Side-chain substitutions in a minibinder directed at TfoX

The target was the DNA transformation protein TfoX from Verrucomicrobiota.

Target sequence: MPKPNEFVSHLLDLLRPLGDVRARAMFGGWGFYHAEKMFALVAFETFFVKADEASRTEFESLGLEPFTYEASGGKRAVMAYFTVPSDALESSPMLCDWARKGIEAAARAADGKRKAKPATRKPRHSRI

Starting minibinder sequence: MKLDFRITKKEFEEFAEYLEKQYEALEKLVKKLGNKGSEKEKIIRQIQAFMWFIFLELEENVEQ

This is the structural model for those sequences.
């Protein structure tokens, strides 16, 4: 029932060519999902895209800001989410290019966990 | 940090719902204080950002 605000609606419109992009309201912001995996988020009215070791340098070389929180001792802890260039927020082709980096990072993370999984069968659980 | 355990989808959804309620309680507190840019607001926003971190880590450890 929550309605996207104008910013989130704008982002969804620009991201439409990717197909199967859904935004879920959470924590006063939004999580963006593709293929059931979060690839981006909006927190504090700022759009962040998931990154990993394969893509992080692309964000950092452009001086793009990470999503951070302040840890003990005043140190900033960096989460693996980065802003995009401001002009991408007004260009569907550009935003989709940045979003694909997030989608690929999310896919690599899922693949890495699958390869590390033991071969042991698990009891069945109800799906919810 | 890497977590070495898995949680069920149901357990994750219950934790996420609880985190969401706590996040909203903090947001209401910030509004009631009306002290934008204060040290108290900064601390609350840090806790909220940490709640994002916890959520993201838990979601990645949900059993398939």
């Amino acid at each position: 029932m929550p309605k996207p605000n104008e910013f989130v609606s704008h982002l969804l419109d620009l991201l439409r060519p990717l197909g199967d992009v859904r935004a879920r309201a959470m924590f006063g912001g939004w999580g963006f999902y593709h293929a059931e995996k979060m690839f981006a988020l909006v927190a504090f009215e700022t759009f962040f895209v998931k990154a990993d070791e394969a893509s992080r340098t692309e964000f950092e070389s452009l001086g793009l800001e990470p999503f951070t929180y302040e840890a003990s001792g005043g140190k900033r802890a960096v989460m693996a989410y980065f802003t995009v260039p401001s002009d991408a927020l007004e260009s569907s082709p550009m935003l989709c290019d940045w979003a694909r980096k997030g989608i690929e990072a999310a896919a690599r993370a899922a693949d890495g966990k699958r390869k590390a999984k033991p071969a042991t069968r698990k009891p069945r659980h109800s799906r919810i | 940090m890497k977590l070495d355990f898995r949680i069920t989808k149901k357990e994750f959804e219950e934790f996420a719902e609880y985190l969401e309620k706590q996040y909203e309680a903090l947001e209401k507190l910030v509004k009631k204080l009306g002290n934008k840019g204060s040290e108290k607001e900064k601390i609350i926003r840090q806790i909220q950002a940490f709640m994002w971190f916890i959520f993201l880590e838990l979601e990645e450890n949900v059993e398939q």

All structures and binding outcomes described here were predicted by a computational model, and none was measured.

The first round made the substitution L56F in helix 2 of the binder, and the variant underperformed the starting design in silico. L56 had rested against M38 and Y81 of the target, whereas the phenylalanine variant could not be placed on the target with confidence. The ring may have been too bulky for the site, although there was no reliable structure to confirm this. The starting design remained the parent sequence.

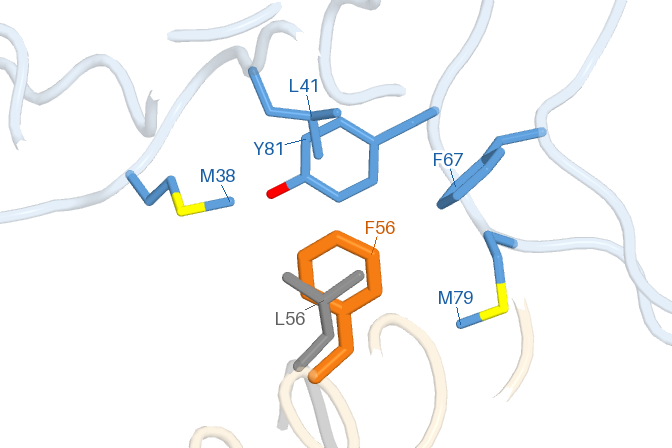
The binder substitution L56F, with the old side chain in gray, the new one in orange and target residues M38, L41, F67, M79 and Y81 in blue. Only one of the repeated predictions is pictured each time, with dashes for its possible hydrogen bonds; the discussion ignores those that don't recur across predictions.

The second round combined E20D in helix 1 with F50Q in helix 2, and the pair came out about level with the parent sequence in the prediction. Like the glutamate, D20 lay against target F27 and hydrogen bonded to its backbone, but the shorter side chain no longer reached target M26. Q50 took over the contact of F50 with target Y69. Elsewhere, binder A49, L56 and E59 gained contacts with target F67, M79 and M38, respectively. Gains and losses may have balanced, and neither substitution was kept.

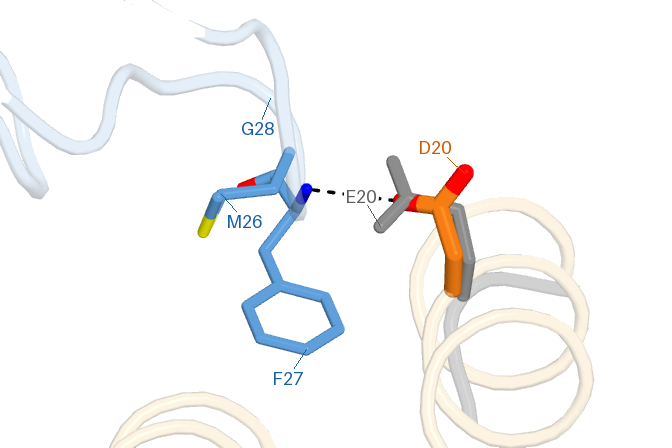
The binder substitution E20D beside target residues M26, F27 and G28.

In the third round, Y23F in helix 1 outperformed the parent sequence in silico. The tyrosine had both leaned on target F27 and hydrogen bonded to its backbone. Phenylalanine kept the packing and gave up the bond, while binder A49 gained a contact with target F67. A hydroxyl group must shed water to enter an interface, and one interpretation is that this hydrogen bond did not repay that cost. Y23F was carried forward.

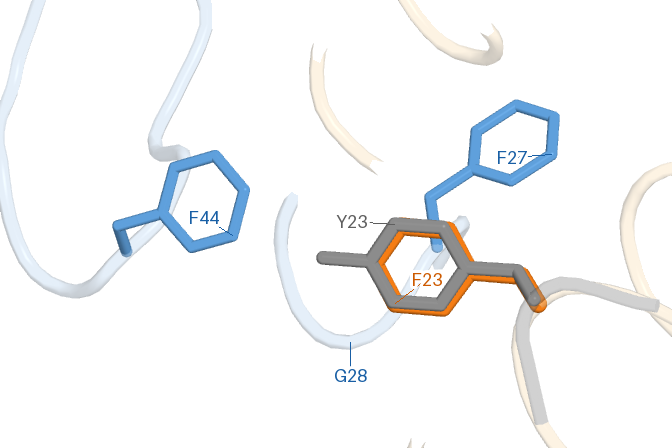
The binder substitution Y23F with target residues F27, G28 and F44.

The fourth round changed the same position with F23M, which was computed to be unfavorable. Methionine still touched target F27, so a lost partner did not account for the result. A flat, rigid ring probably fitted against the target's phenylalanine better than a flexible chain did. The parent sequence retained F23.

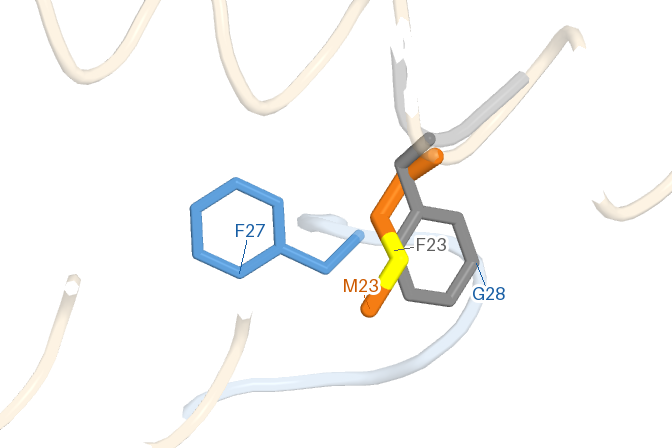
The binder substitution F23M next to target residues F27 and G28.

The fifth round paired E20G in helix 1 with W52S in helix 2, and the variant came out behind in the prediction. W52 had covered a hydrophobic patch formed by target M26, F27, L41, A43 and F67, whereas serine only grazed M26 and F27. G20 lost the glutamate's contact with target M26 and its hydrogen bond to the F27 backbone, leaving it scarcely in touch with F27. The binder shifted, bringing its Q48 against target F27 and its F23 against target G28, and drawing its L56 away from target L41. Uncovering the patch was a plausible cause, but the effects of the two substitutions could not be separated. Both were discarded.

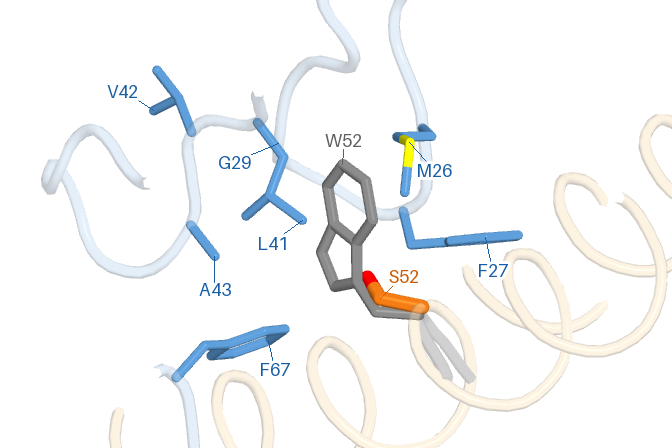
The binder substitution W52S among target residues M26, F27, G29, L41, V42, A43 and F67.

In the sixth round, A16K in helix 1 was computed to be essentially neutral. Alanine and lysine alike only brushed target F27, which suggested that this position lay at the rim of the interface, where a long, charged side chain could remain in solvent. The parent sequence was unchanged.

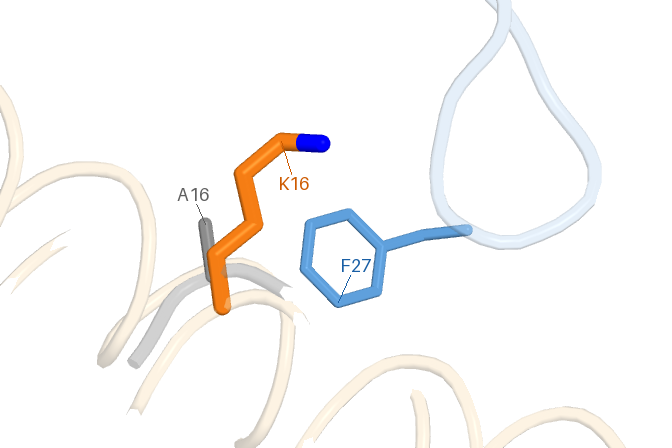
The binder substitution A16K near target residue F27.

The seventh round introduced E20P in helix 1 and E59Y in helix 2, which together underperformed in silico. Proline, which also tends to disturb helices, gave up the contact with target M26 and the hydrogen bond to the F27 backbone, and hardly reached F27 at all. E59 had hydrogen bonded to target Y33. The tyrosine instead lay against target M38, bonded to that residue's backbone and used its own backbone to bond to target K113. Binder F23 and W52 made new contacts along target F27 to G29, but binder Q46, A49 and L56 lost their packing against target E70, F67 and M38, respectively. Either substitution could have been responsible, and neither was retained.

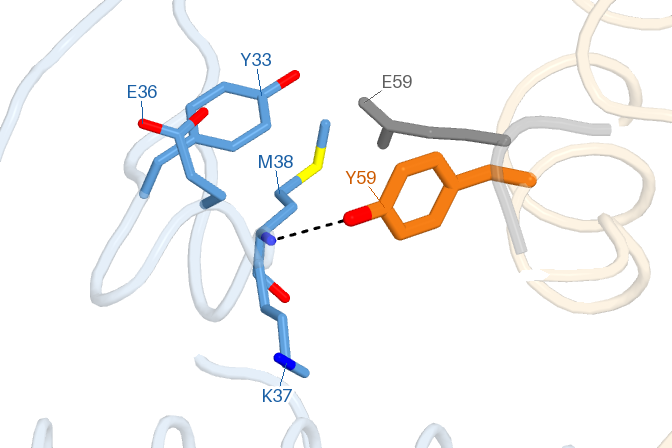
The binder substitution E59Y with target residues Y33, E36, K37 and M38.

The eighth round made F53W in helix 2, and the variant roughly matched the parent sequence in the prediction. Tryptophan met target Y69 and M79 just as phenylalanine had, although binder A49 lost its contact with target F67 and the backbone of binder E60 lost a hydrogen bond to target K113. The site appeared to accept a larger ring without rewarding it, and F53 was kept.

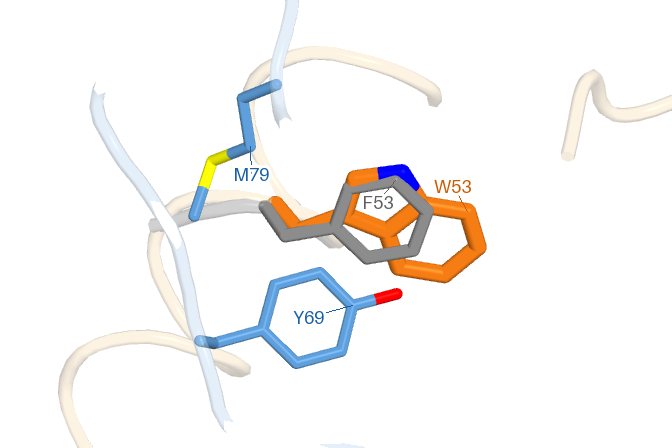
The binder substitution F53W beside target residues Y69 and M79.

In the ninth round, F53I was computed to be unfavorable. Isoleucine also reached target Y69 and M79, but binder A49, one helical turn away, no longer packed against Y69. Since phenylalanine and tryptophan had fared alike, the position seemed to prefer a broad aromatic face toward the target's tyrosine and methionine over a short, branched side chain. The parent sequence again stood.

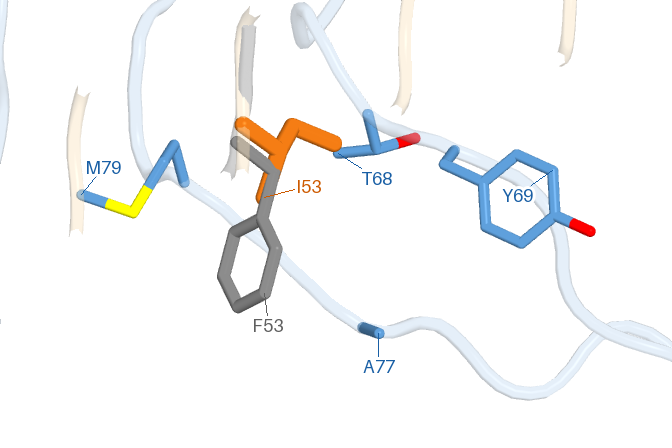
The binder substitution F53I with target residues T68, Y69, A77 and M79.

The tenth round made W52F in helix 2, and the variant came out ahead in the prediction. Phenylalanine preserved the contacts with target M26, F27, L41 and F67, and exchanged A43 for G29. Binder F23 now reached target G28, and binder Q48 formed hydrogen bonds to the backbone of target F27 and G28. In return, binder A49, L56 and E59 lost packing against target F44, L41 and Y33, respectively. The smaller ring may have let the binder settle closer to the target loop containing F27 while still covering the hydrophobic patch, as serine had not. W52F joined Y23F in the parent sequence.

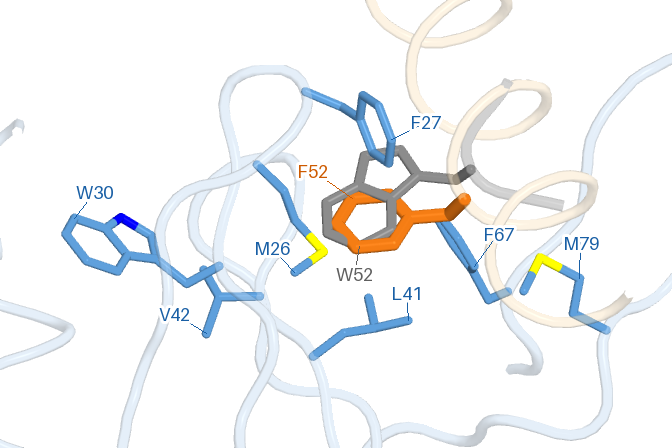
The binder substitution W52F among target residues M26, F27, W30, L41, V42, F67 and M79.

In the eleventh round, F55Y in helix 2 underperformed in silico by a wide margin. F55 had been seated against target M26, F27 and M38, and the tyrosine variant yielded no dependable arrangement of the complex. All of these partners have nonpolar side chains, so the added hydroxyl may have lacked either room or a hydrogen bonding partner. The substitution was not adopted.

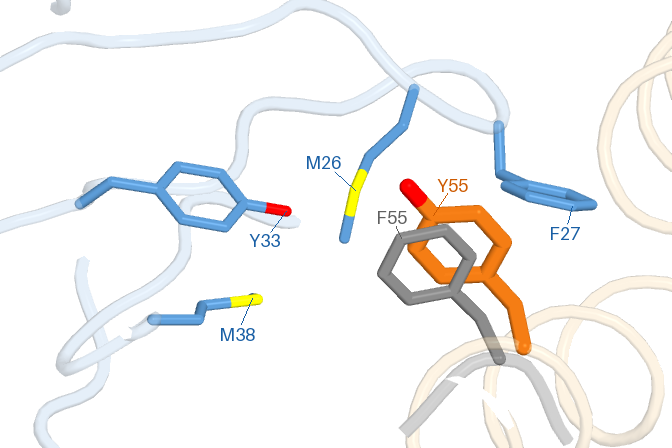
The binder substitution F55Y with target residues M26, F27, Y33 and M38.

The twelfth round introduced Q48M in helix 2, which was computed to be strongly unfavorable. Glutamine had hydrogen bonded to the backbone of target F27 and G28 while lying against F27, A43 and F44. Methionine, similar in size but without the amide, made no consistent contact with the target. The binder moved, losing the hydrogen bonds from its E20 and Q46 to the backbone of target F27 and E70, as well as the contact between its A49 and target F67. The amide therefore seemed to hold the binder in register with the loop, and Q48 stayed.

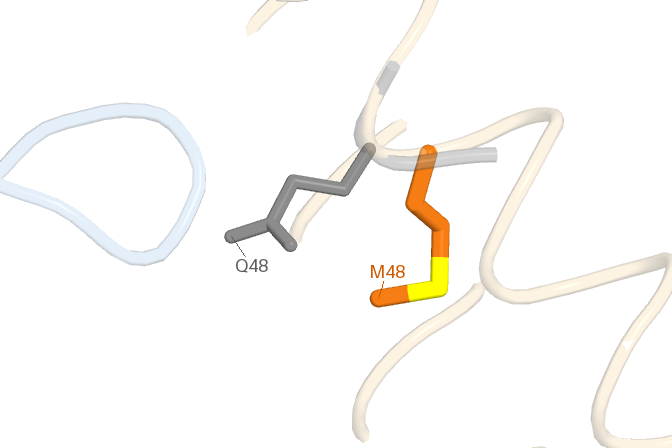
The binder substitution Q48M, with the earlier binder superimposed on the new pose and no target residue near enough to be drawn.

In the thirteenth round, M51F in helix 2 made no appreciable difference to the prediction. Both side chains rested on target F27, and binder F52 gained a contact with target W30. Either hydrophobic residue apparently sufficed here, and the parent sequence kept M51.

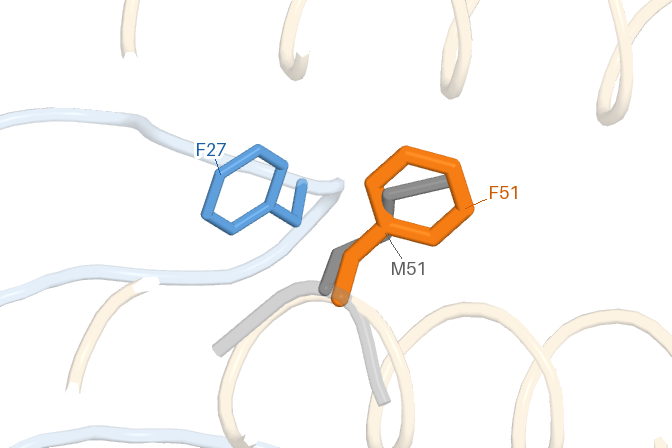
The binder substitution M51F next to target residue F27.

The fourteenth round made R6A in a loop of the binder, and the variant performed on a par with the parent sequence in silico. Neither arginine nor alanine held a persistent contact with the target, which was consistent with that outcome. R6 was left in place.

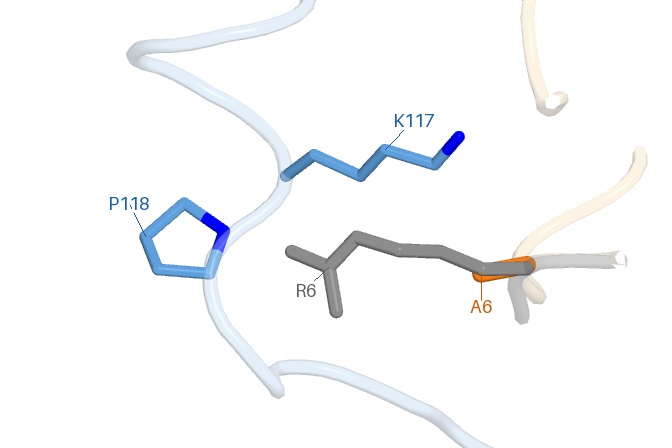
The binder substitution R6A with target residues K117 and P118.

The fifteenth round combined M1L, at the binder's amino terminus, with L56I in helix 2, and the pair outperformed the parent sequence in silico. Position 1 had no lasting contact with the target before or after. I56 kept the leucine's contacts with target M38 and Y81 but not with M79. Binder F52, F55 and E59 gained packing against target W30, R24 and Y33, respectively, while the backbone of binder E60 lost a hydrogen bond to target K113. Its location made L56I the likelier contributor, perhaps because a compact, differently branched side chain let its neighbors fit more closely, but neither substitution was tested alone. Both were carried forward.

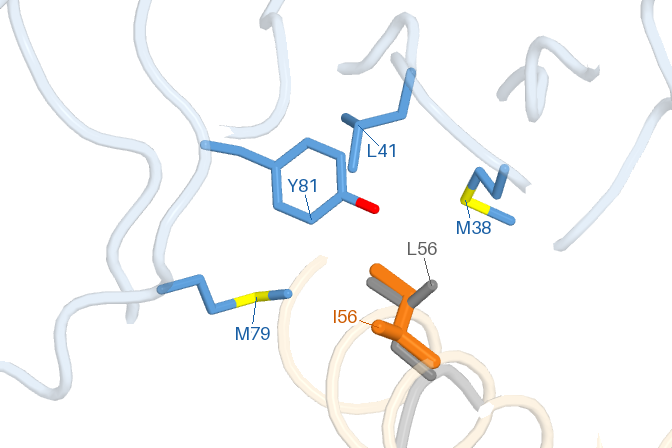
The binder substitution L56I among target residues M38, L41, M79 and Y81.

In the sixteenth round, M51F was made in the updated parent sequence and was computed to be about neutral. Phenylalanine simply replaced methionine against target F27, as it had in the earlier background, and the substitution was not kept.

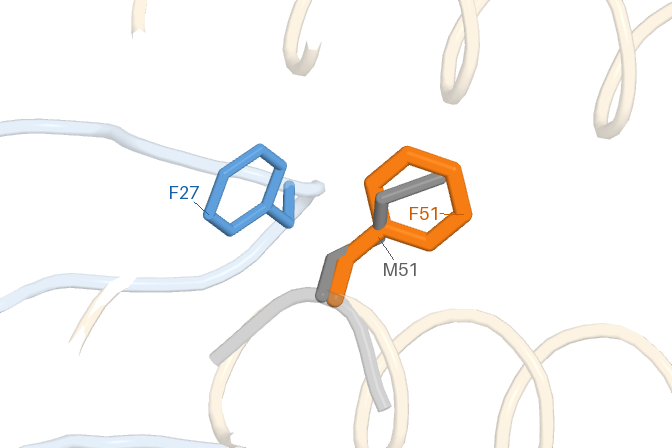
The binder substitution M51F beside target residue F27.

The best design overall carried M1L, Y23F, W52F and L56I, and it came out far ahead of the starting design in the prediction, with a confidently modelled interface.

Final minibinder sequence: LKLDFRITKKEFEEFAEYLEKQFEALEKLVKKLGNKGSEKEKIIRQIQAFMFFIFIELEENVEQ

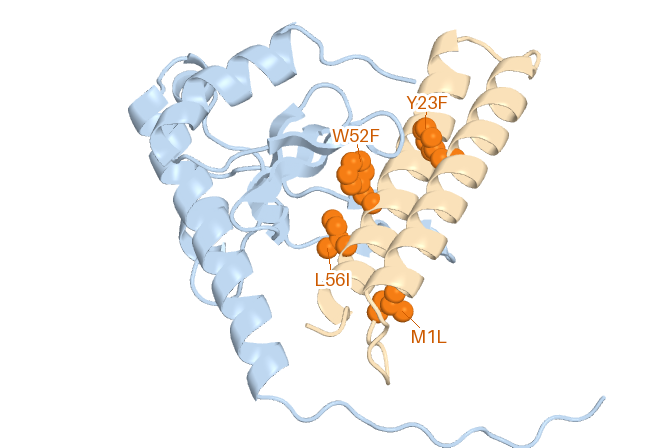
The whole final complex, with the target in pale blue, the binder in pale orange and the side chains that differ from the starting design as orange spheres.

Taken together, the predictions favored a binder that enclosed target F27 in hydrophobic side chains while hydrogen bonding to the backbone of its loop. Binder L19, F23, M51, F52 and F55 supplied the enclosure, and E20 and Q48 the hydrogen bonds. Phenylalanine was preferred to tyrosine or methionine at position 23, to tryptophan at 52 and, strongly, to tyrosine at 55, whereas position 51 accepted methionine or phenylalanine. Along helix 2, the predictions favored an aromatic ring at 53 against target Y69 and M79, and a medium-sized aliphatic residue at 56 against target M38 and Y81. Polar contacts completed the modelled interface, including salt bridges from binder E13 and E60 to target R24 and K50 and a hydrogen bond from binder E59 to target Y33, although their individual worth was not established.

The changes most clearly disfavored in the predictions were loss of the amide at position 48 and addition of a hydroxyl at 55, followed by phenylalanine at 56 and loss of the ring at 23 or 53. Glycine or proline at 20, serine at 52 and tyrosine at 59 were disfavored only as members of pairs, so the case against each was less certain. For predicted binding to this surface, well-fitted nonpolar side chains and a glutamine reaching the loop backbone counted for more than added bulk.